# Designing a minibinder around F22 of a CheX-like domain

F22 is the residue to watch on this target. It is an aromatic side chain in a loop (F22, M23, L24, G25), with hydrophobic L24 close by and two acidic residues, E18 and E141, within reach. The target is a CheX-like domain-containing protein from unclassified Verrucomicrobiota; CheX proteins are phosphatases that act in bacterial chemotaxis.

Target sequence: MSADNISTLVNVTIEVLEGYAFMLGDSPKTGGTPVVLADPSWVVTISFAGSRAGSIGMVVSPALARQAAANLYAGGPAEISDDQAQDAVKELLNIVCGHYLHKDEANEAVIDFAAPALQSVTREGAVRYVNGKPQAALVVEGHPLLLFIED

The binder is a 93-residue helical minibinder. Helix 2 brings Y60, L63, F66, R67 and L70 to the site, and helix 3 brings K78, V82, L85, L88, R89 and R92. In the starting model, F22 is the busiest contact, touched by F66, R67, L70, K78, V82 and L85.

Starting binder: HSPSEEEEEAARRELVEAVMEEAEEVSEKLEAAVERKEALGGRIDPEIDAEVEELAAQLYALLQIFRANLKFATPEQKEQFVKILPILRKGRQ

Structure prediction before any mutation:
Amino acid sequence: MSADNISTLVNVTIEVLEGYAFMLGDSPKTGGTPVVLADPSWVVTISFAGSRAGSIGMVVSPALARQAAANLYAGGPAEISDDQAQDAVKELLNIVCGHYLHKDEANEAVIDFAAPALQSVTREGAVRYVNGKPQAALVVEGHPLLLFIED
Amino acid sequence: HSPSEEEEEAARRELVEAVMEEAEEVSEKLEAAVERKEALGGRIDPEIDAEVEELAAQLYALLQIFRANLKFATPEQKEQFVKILPILRKGRQ
């Protein structure tokens, strides 16, 4: 159950990064070097309710967020404010959430989801936040991205 | 806004158009090379592997140019490039 859900979240996230941000994401090889999160990191979450309740999220570096914003808003990374970078990753997570919930074709009920929330944390704070949750790491064009589920 | 700025913007739009044409050509070659590699059913052919690697590198370079000039791309060009990205990802695997 959780392993299937995290795999779905990974696939949806890769598709959204490609389709909306023109960014390529790869899963690191099993047994390779662990993905090291940035310091600080941004933890972005979105909650949903209905026939299925829970939350999903991602841990992103500010650098990844700036690149995503530059691509989404057609500005250069040097012109991107923290607010714009945060808005970009919130928007991406909102799109991911919509696609993630839609992939569960067995769920016919209406599902509402809230606006994404974001908090800045230390690397260690991010590790503690996701500890014990279903999670998967991606490398998005050299940037760490950690996906997680809160059921 | 000066005439030189208009000339620079026109040059960037021409660059994006050229990048799209080349990306479409390279992606077709990459897709064909990946198909030939898959038809081997796990057998290794260094010449096909090298071709896939070279074409993927070319396409990735075009992606970086395209992204650096996104504000000069039309919505149609953006949609066209999005369709190329899964091909590139497959070639990099």

Nothing here was measured in a lab: the structures are computed, and each effect is called from how a structure prediction model rates the interface. Each round tests one or two substitutions on the parent sequence, meaning the best design so far.

## Round 1: A23V and V82L

Problem: Tell me whether the A23V, V82L variant gains or loses affinity for the target. A23, on helix 1, has no steady target contact. V82, on helix 3, sits against target G19 and F22.

Solution: It is predicted to lose affinity, by a large margin, so the parent sequence stays. The model no longer settles on a placement for the binder, leaving no new contacts to read. Leucine is bulkier than valine, so crowding near G19 and F22 is a possible reason, but the pair was tested together and neither substitution can be blamed alone.

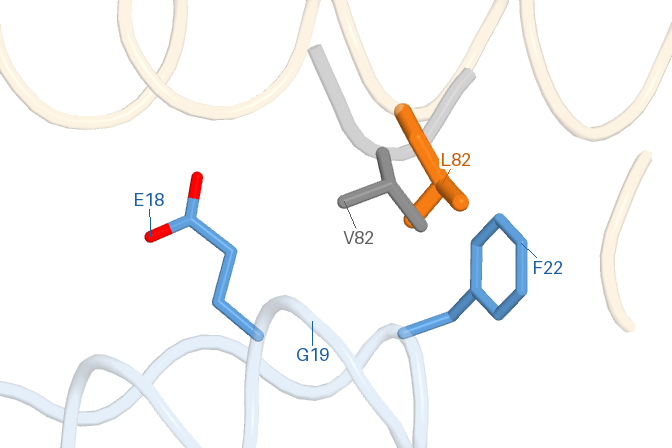
Close-up of V82L, with the old side chain in gray, the new one in orange and target residues E18, G19 and F22 in blue. Only one of the repeated predictions is pictured each time, with dashes for its possible hydrogen bonds; a bond that most other predictions lack is treated as absent in the text.

## Round 2: L70D and L88I

Problem: Does L70D together with L88I improve complementarity at the interface with the target? L70, on helix 2, rests on target F22 and N71. L88, on helix 3, covers target L24.

Solution: No, binding is predicted to worsen greatly, and the parent sequence is kept. Again the model finds no dependable arrangement of the two chains. L70D puts a negative charge where a greasy side chain met an aromatic ring, which probably hurts, though the share owed to L88I is unknown.

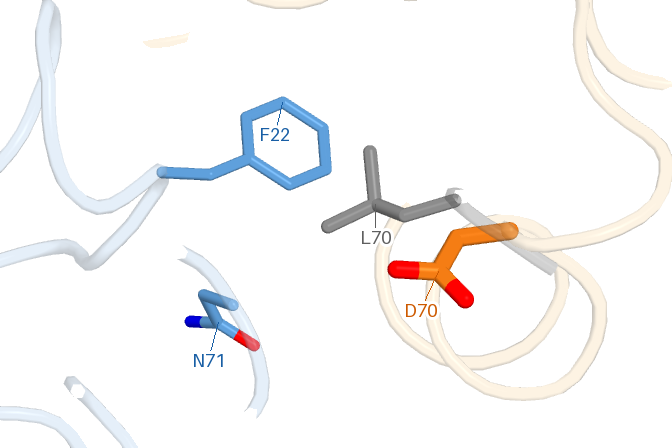
Close-up of L70D, with target residues F22 and N71.

## Round 3: D49E and A73V

Problem: I would be grateful to learn whether the D49E, A73V variant is expected to keep, gain or lose binding to the target. D49 is on helix 2 and A73 is in a loop; neither has a steady contact with the target.

Solution: It is likely to gain binding, and it becomes the new parent sequence. E49 and V73 do not reach the target either, so the contacts don't explain the gain. An effect within the binder itself is possible, but nothing here shows it, or says which substitution matters.

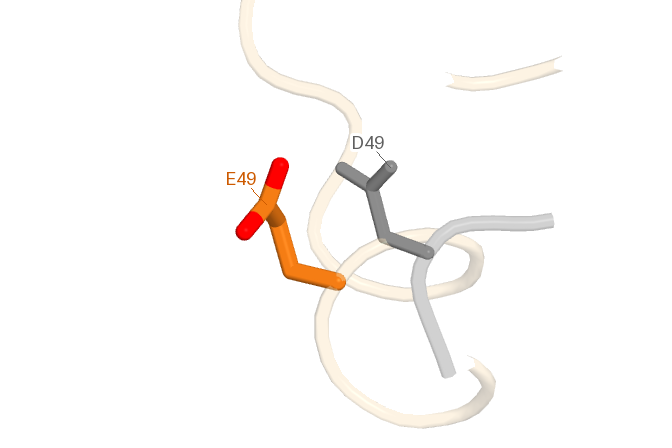
Close-up of D49E, with no target residue near enough to be drawn.

## Round 4: V26I

Problem: Tell me if V26I compromises binding. V26 is on helix 1, away from the target, and makes no steady contact with it.

Solution: No, binding is predicted to stay intact, at about the parent's level. The substitution is not carried forward. I26 has no steady target contact either, and swapping one hydrophobic side chain for a slightly larger one away from the interface plausibly changes little there.

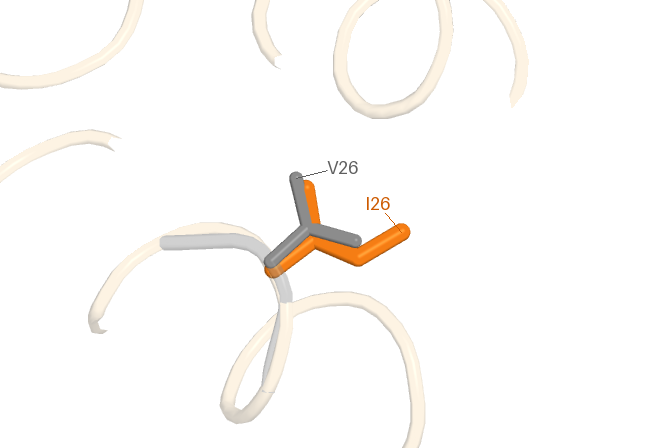
Close-up of V26I, with no target residue near enough to be drawn.

## Round 5: Y60N and R89K

Problem: How does the Y60N, R89K variant stack up against the parent sequence on binding? Y60, on helix 2, lies against target L24 and hydrogen-bonds to target E141. R89, on helix 3, touches target I14 and forms a salt bridge with target E18.

Solution: It is predicted to fall behind, and the parent sequence stays. K89 keeps the salt bridge to E18, meets L24 and hydrogen-bonds to the backbone of G25, but gives up I14. N60 has no steady target contact at all. The loss of the aromatic ring at 60 is a likely contributor, though the pair doesn't separate the two effects.

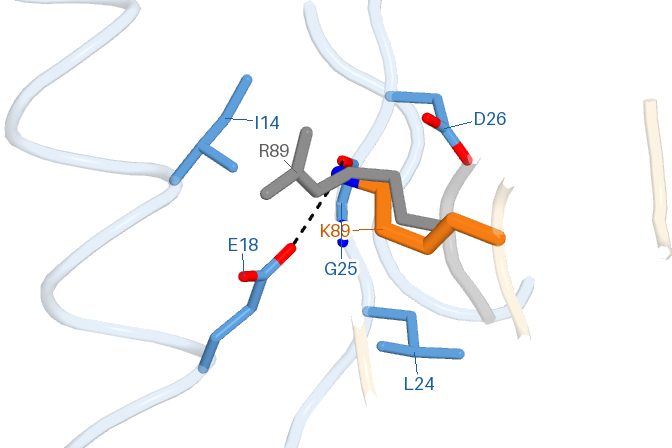
Close-up of R89K, with target residues I14, E18, L24, G25 and D26.

## Round 6: F66V and L70N

Problem: I would like to ask, if you don't mind, whether F66V with L70N is bad news for the binding of the binder. Both positions are on helix 2 and both side chains meet target F22; L70 also touches target N71.

Solution: Yes, the prediction is very bad news, and the parent sequence is retained. The modelled complex loses any reliable placement. Together the substitutions remove an aromatic ring and a hydrophobic side chain from the area around F22, which probably weakens the greasy contact there. How the damage divides between them is unresolved.

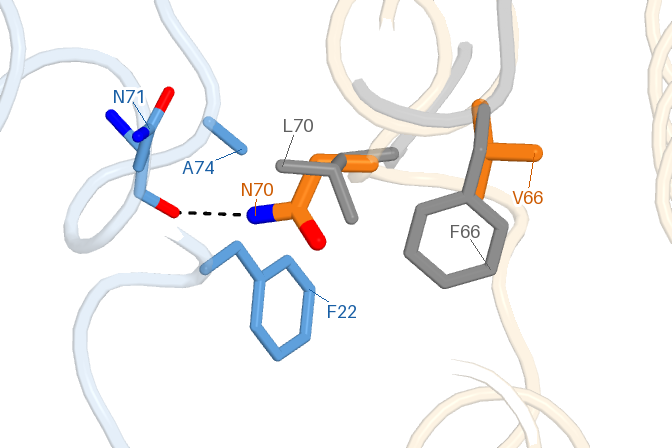
Close-up of F66V and L70N, with target residues F22, N71 and A74.

## Round 7: R89M

Problem: Tell me whether the R89M variant gains or loses affinity for the target. R89, on helix 3, touches target I14 and pairs its positive charge with target E18.

Solution: It is predicted to lose affinity, and heavily; the parent sequence stands. The model offers no trustworthy pose for M89. With a single substitution, the effect belongs to this position. Methionine is long but uncharged, so the likeliest reason is that it cannot replace the salt bridge to E18.

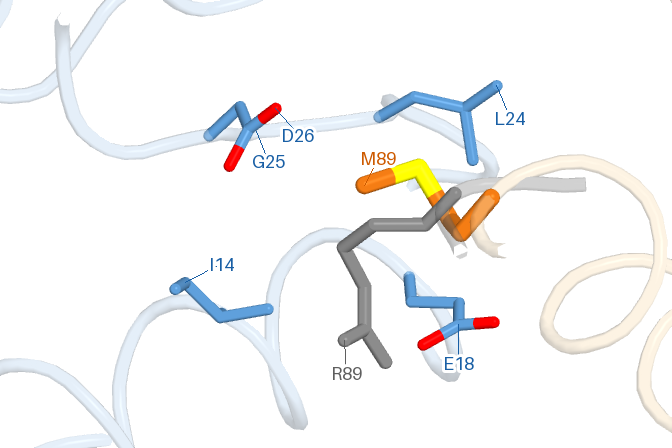
Close-up of R89M, with target residues I14, E18, L24, G25 and D26.

## Round 8: Y60W

Problem: Does Y60W improve complementarity at the interface with the target? Y60, on helix 2, rests on target L24 and hydrogen-bonds to target E141.

Solution: Yes, binding is predicted to improve, and Y60W joins the parent sequence. W60 still covers L24 and now lies against E141, with the hydrogen bond no longer seen. The larger aromatic surface of tryptophan may more than make up for that lost bond.

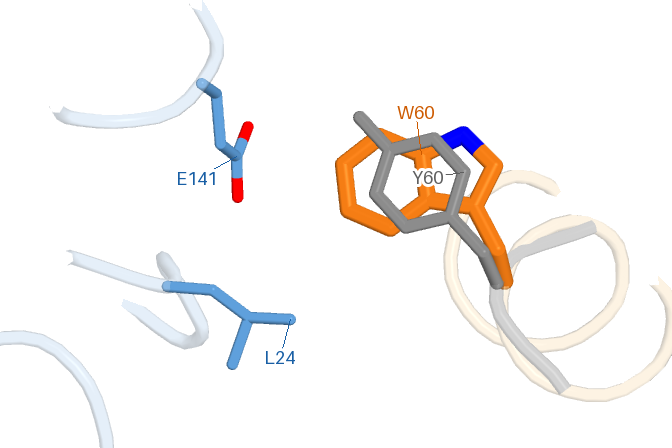
Close-up of Y60W, with target residues L24 and E141.

## Round 9: R67T

Problem: I would be grateful to learn whether the R67T variant is expected to keep, gain or lose binding to the target. R67, on helix 2, does several jobs: it lies on target F22, hydrogen-bonds to that residue's backbone and forms a salt bridge with target E141.

Solution: It is likely to lose binding, so R67 stays in the parent sequence. T67 only grazes F22 and N71. Threonine is short and uncharged, which plausibly explains why it can't replace arginine's reach or its pairing with E141.

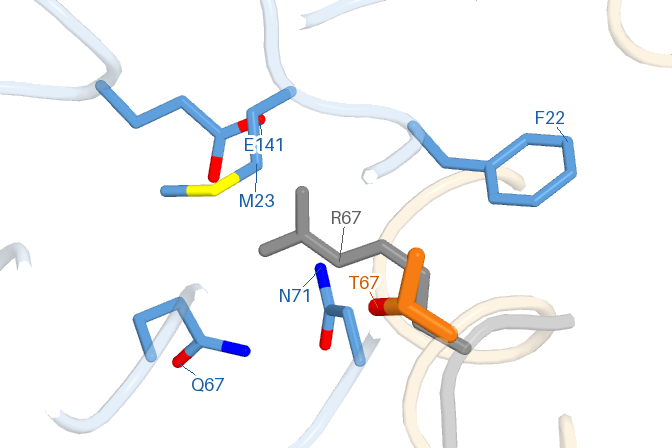
Close-up of R67T, with target residues F22, M23, Q67, N71 and E141.

## Round 10: F66I

Problem: Tell me if F66I compromises binding. F66, on helix 2, sets its aromatic ring against target F22.

Solution: Yes, binding is predicted to be badly compromised, and the parent sequence is unchanged. I66 holds no steady contact with the target. Isoleucine is hydrophobic but has no ring, so the result suggests that greasiness alone is not enough opposite F22.

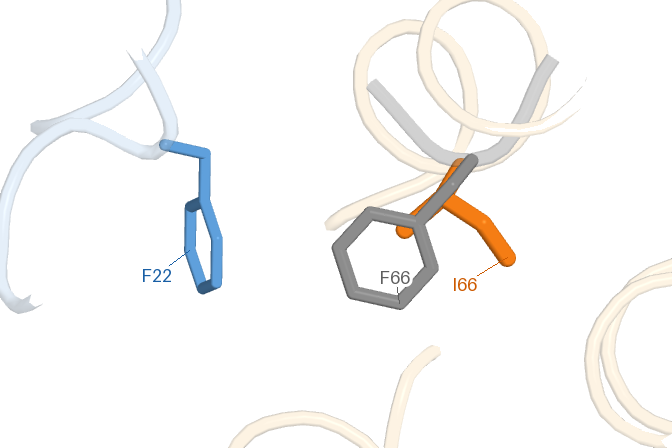
Close-up of F66I, with target residue F22.

## Round 11: L70M and R89Q

Problem: How does the L70M, R89Q variant stack up against the parent sequence on binding? L70 touches target F22, N71 and A74. R89 touches target I14 and E18, with a salt bridge to E18.

Solution: It is predicted to land far behind, and is dropped. M70 keeps F22 and A74 but loses N71, a contact that binder R67 picks up. Q89 hydrogen-bonds to the backbone of G25, but no longer pairs with E18. Losing the positive charge at 89 is the likelier cause, though L70M can't be cleared.

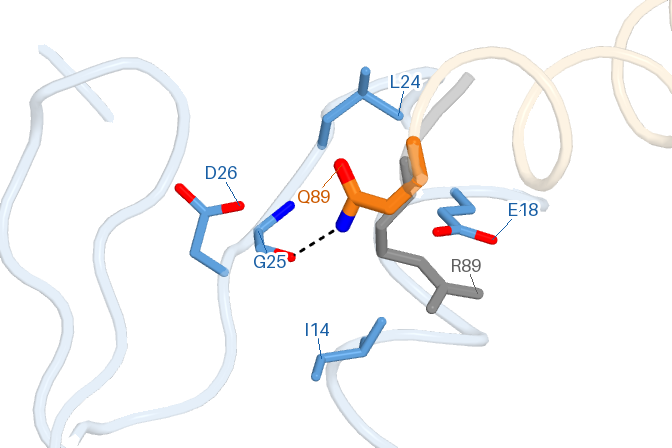
Close-up of R89Q, with target residues I14, E18, L24, G25 and D26.

## Round 12: L63F and K78F

Problem: I would like to ask, if you don't mind, whether L63F with K78F is bad news for the binding of the binder. L63, on helix 2, only brushes target F22, while K78, on helix 3, lies against it.

Solution: Yes, it is predicted to be very bad news, and the parent sequence remains. Yet the contacts look richer: F63 meets F22 and L24, F78 stays on F22, and binder R67 and F81 add contacts to N71 and F22. The contacts therefore don't explain the drop, and the pair leaves its source open.

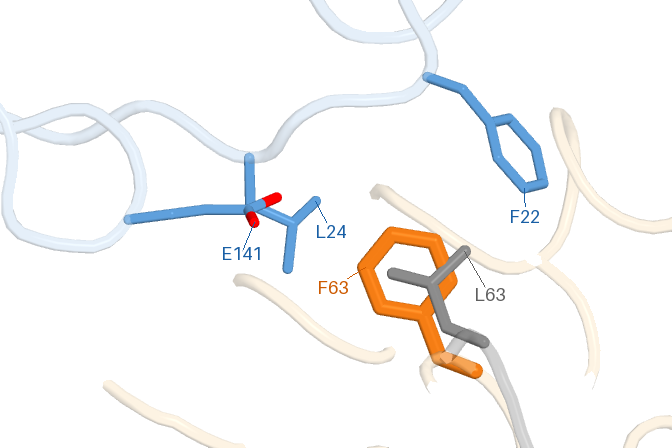
Close-up of L63F, with target residues F22, L24 and E141.

## Round 13: E22R

Problem: Tell me whether the E22R variant gains or loses affinity for the target. E22 is on helix 1 and has no steady contact with the target.

Solution: Neither; predicted affinity is about unchanged, and the parent sequence is kept. R22 doesn't settle on the target either. Even a reversal of charge seems to matter little this far from the interface.

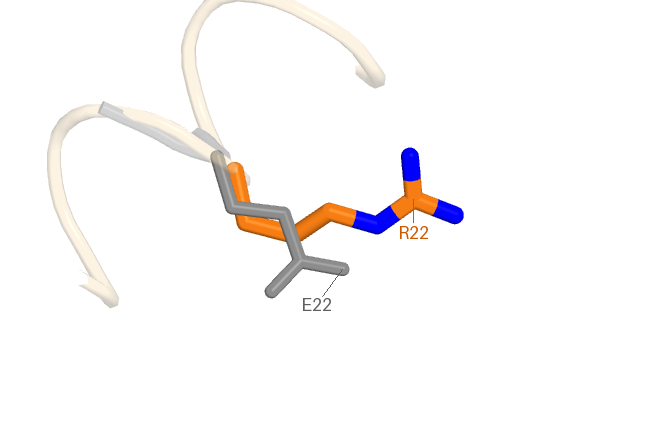
Close-up of E22R, with no target residue near enough to be drawn.

## Round 14: A18E and I84A

Problem: Does A18E together with I84A improve complementarity at the interface with the target? A18 is on helix 1 and I84 on helix 3, and neither makes a steady target contact.

Solution: Yes, binding is predicted to improve, and both substitutions enter the parent sequence. E18 and A84 of the binder stay clear of the target. The one change seen at the interface is that binder R67 now also touches target N71, which seems too little to explain the gain. Credit can't be split between the two.

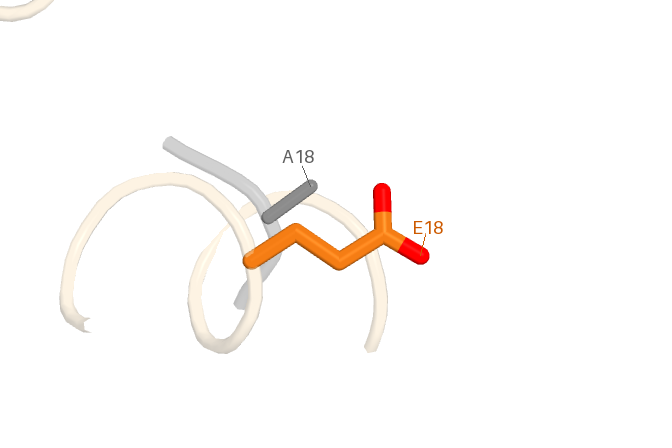
Close-up of A18E on the binder, with no target residue near enough to be drawn.

## Round 15: K71D

Problem: I would be grateful to learn whether the K71D variant is expected to keep, gain or lose binding to the target. K71, on helix 2, just grazes target A74.

Solution: It is likely to keep it, at roughly the parent's level, so the substitution is not adopted. D71 makes equally faint contact with A74 and G75. Neither residue offers a charge to pair with, which may be why reversing the charge here matters so little.

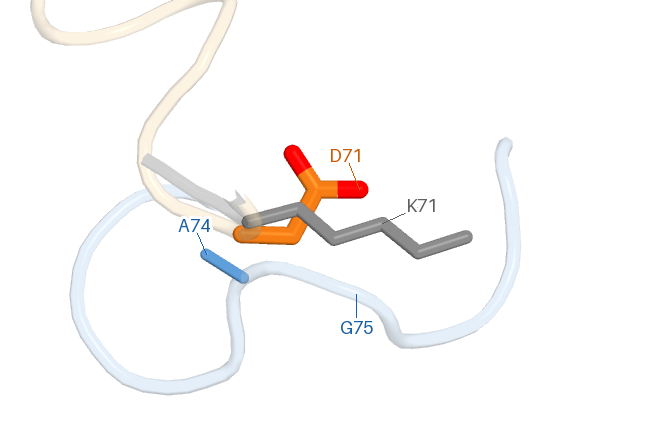
Close-up of K71D, with target residues A74 and G75.

## The final design

The best design is the parent sequence left standing after round 14. It carries D49E, A73V, Y60W, A18E and I84A, and is predicted to bind far better than the starting binder.

Final binder: HSPSEEEEEAARRELVEEVMEEAEEVSEKLEAAVERKEALGGRIDPEIEAEVEELAAQLWALLQIFRANLKFVTPEQKEQFVKALPILRKGRQ

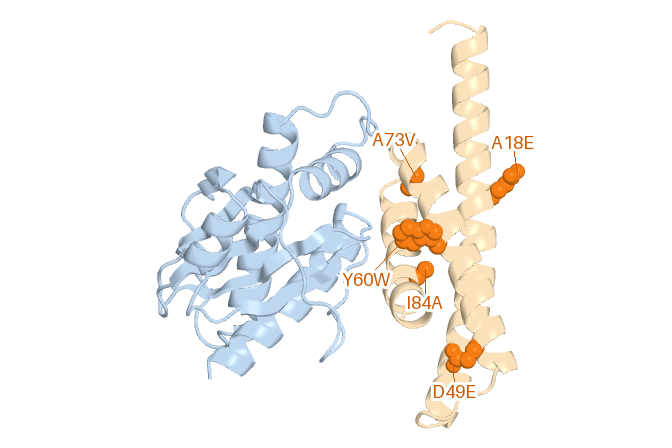
The whole final complex, with the target in pale blue, the binder in pale orange and the side chains that differ from the start as orange spheres.

## What this target wants from a binder

The predictions favor an aromatic side chain at 66 against target F22: isoleucine alone fails there, and valine fails as part of a pair. They also favor a broad aromatic at 60 over L24 and E141, with tryptophan ahead of tyrosine.

Positive charge matters at two positions. R67 serves F22 and E141, and threonine is a poor stand-in. R89 pairs with E18, and uncharged replacements do badly; lysine keeps the pairing, but was tried only alongside Y60N, so its own worth is unsettled.

Leucine at 70 and valine at 82 are the safer choices, held with more doubt because every alternative came with a second substitution. Extra aromatics at 63 and 78 are best avoided as a pair, even though they add contacts.

Away from the interface, positions 22 and 26 tolerate change, as does 71 at its edge. The gains from D49E with A73V, and from A18E with I84A, show that distant substitutions can help in the model for reasons the contacts don't reveal.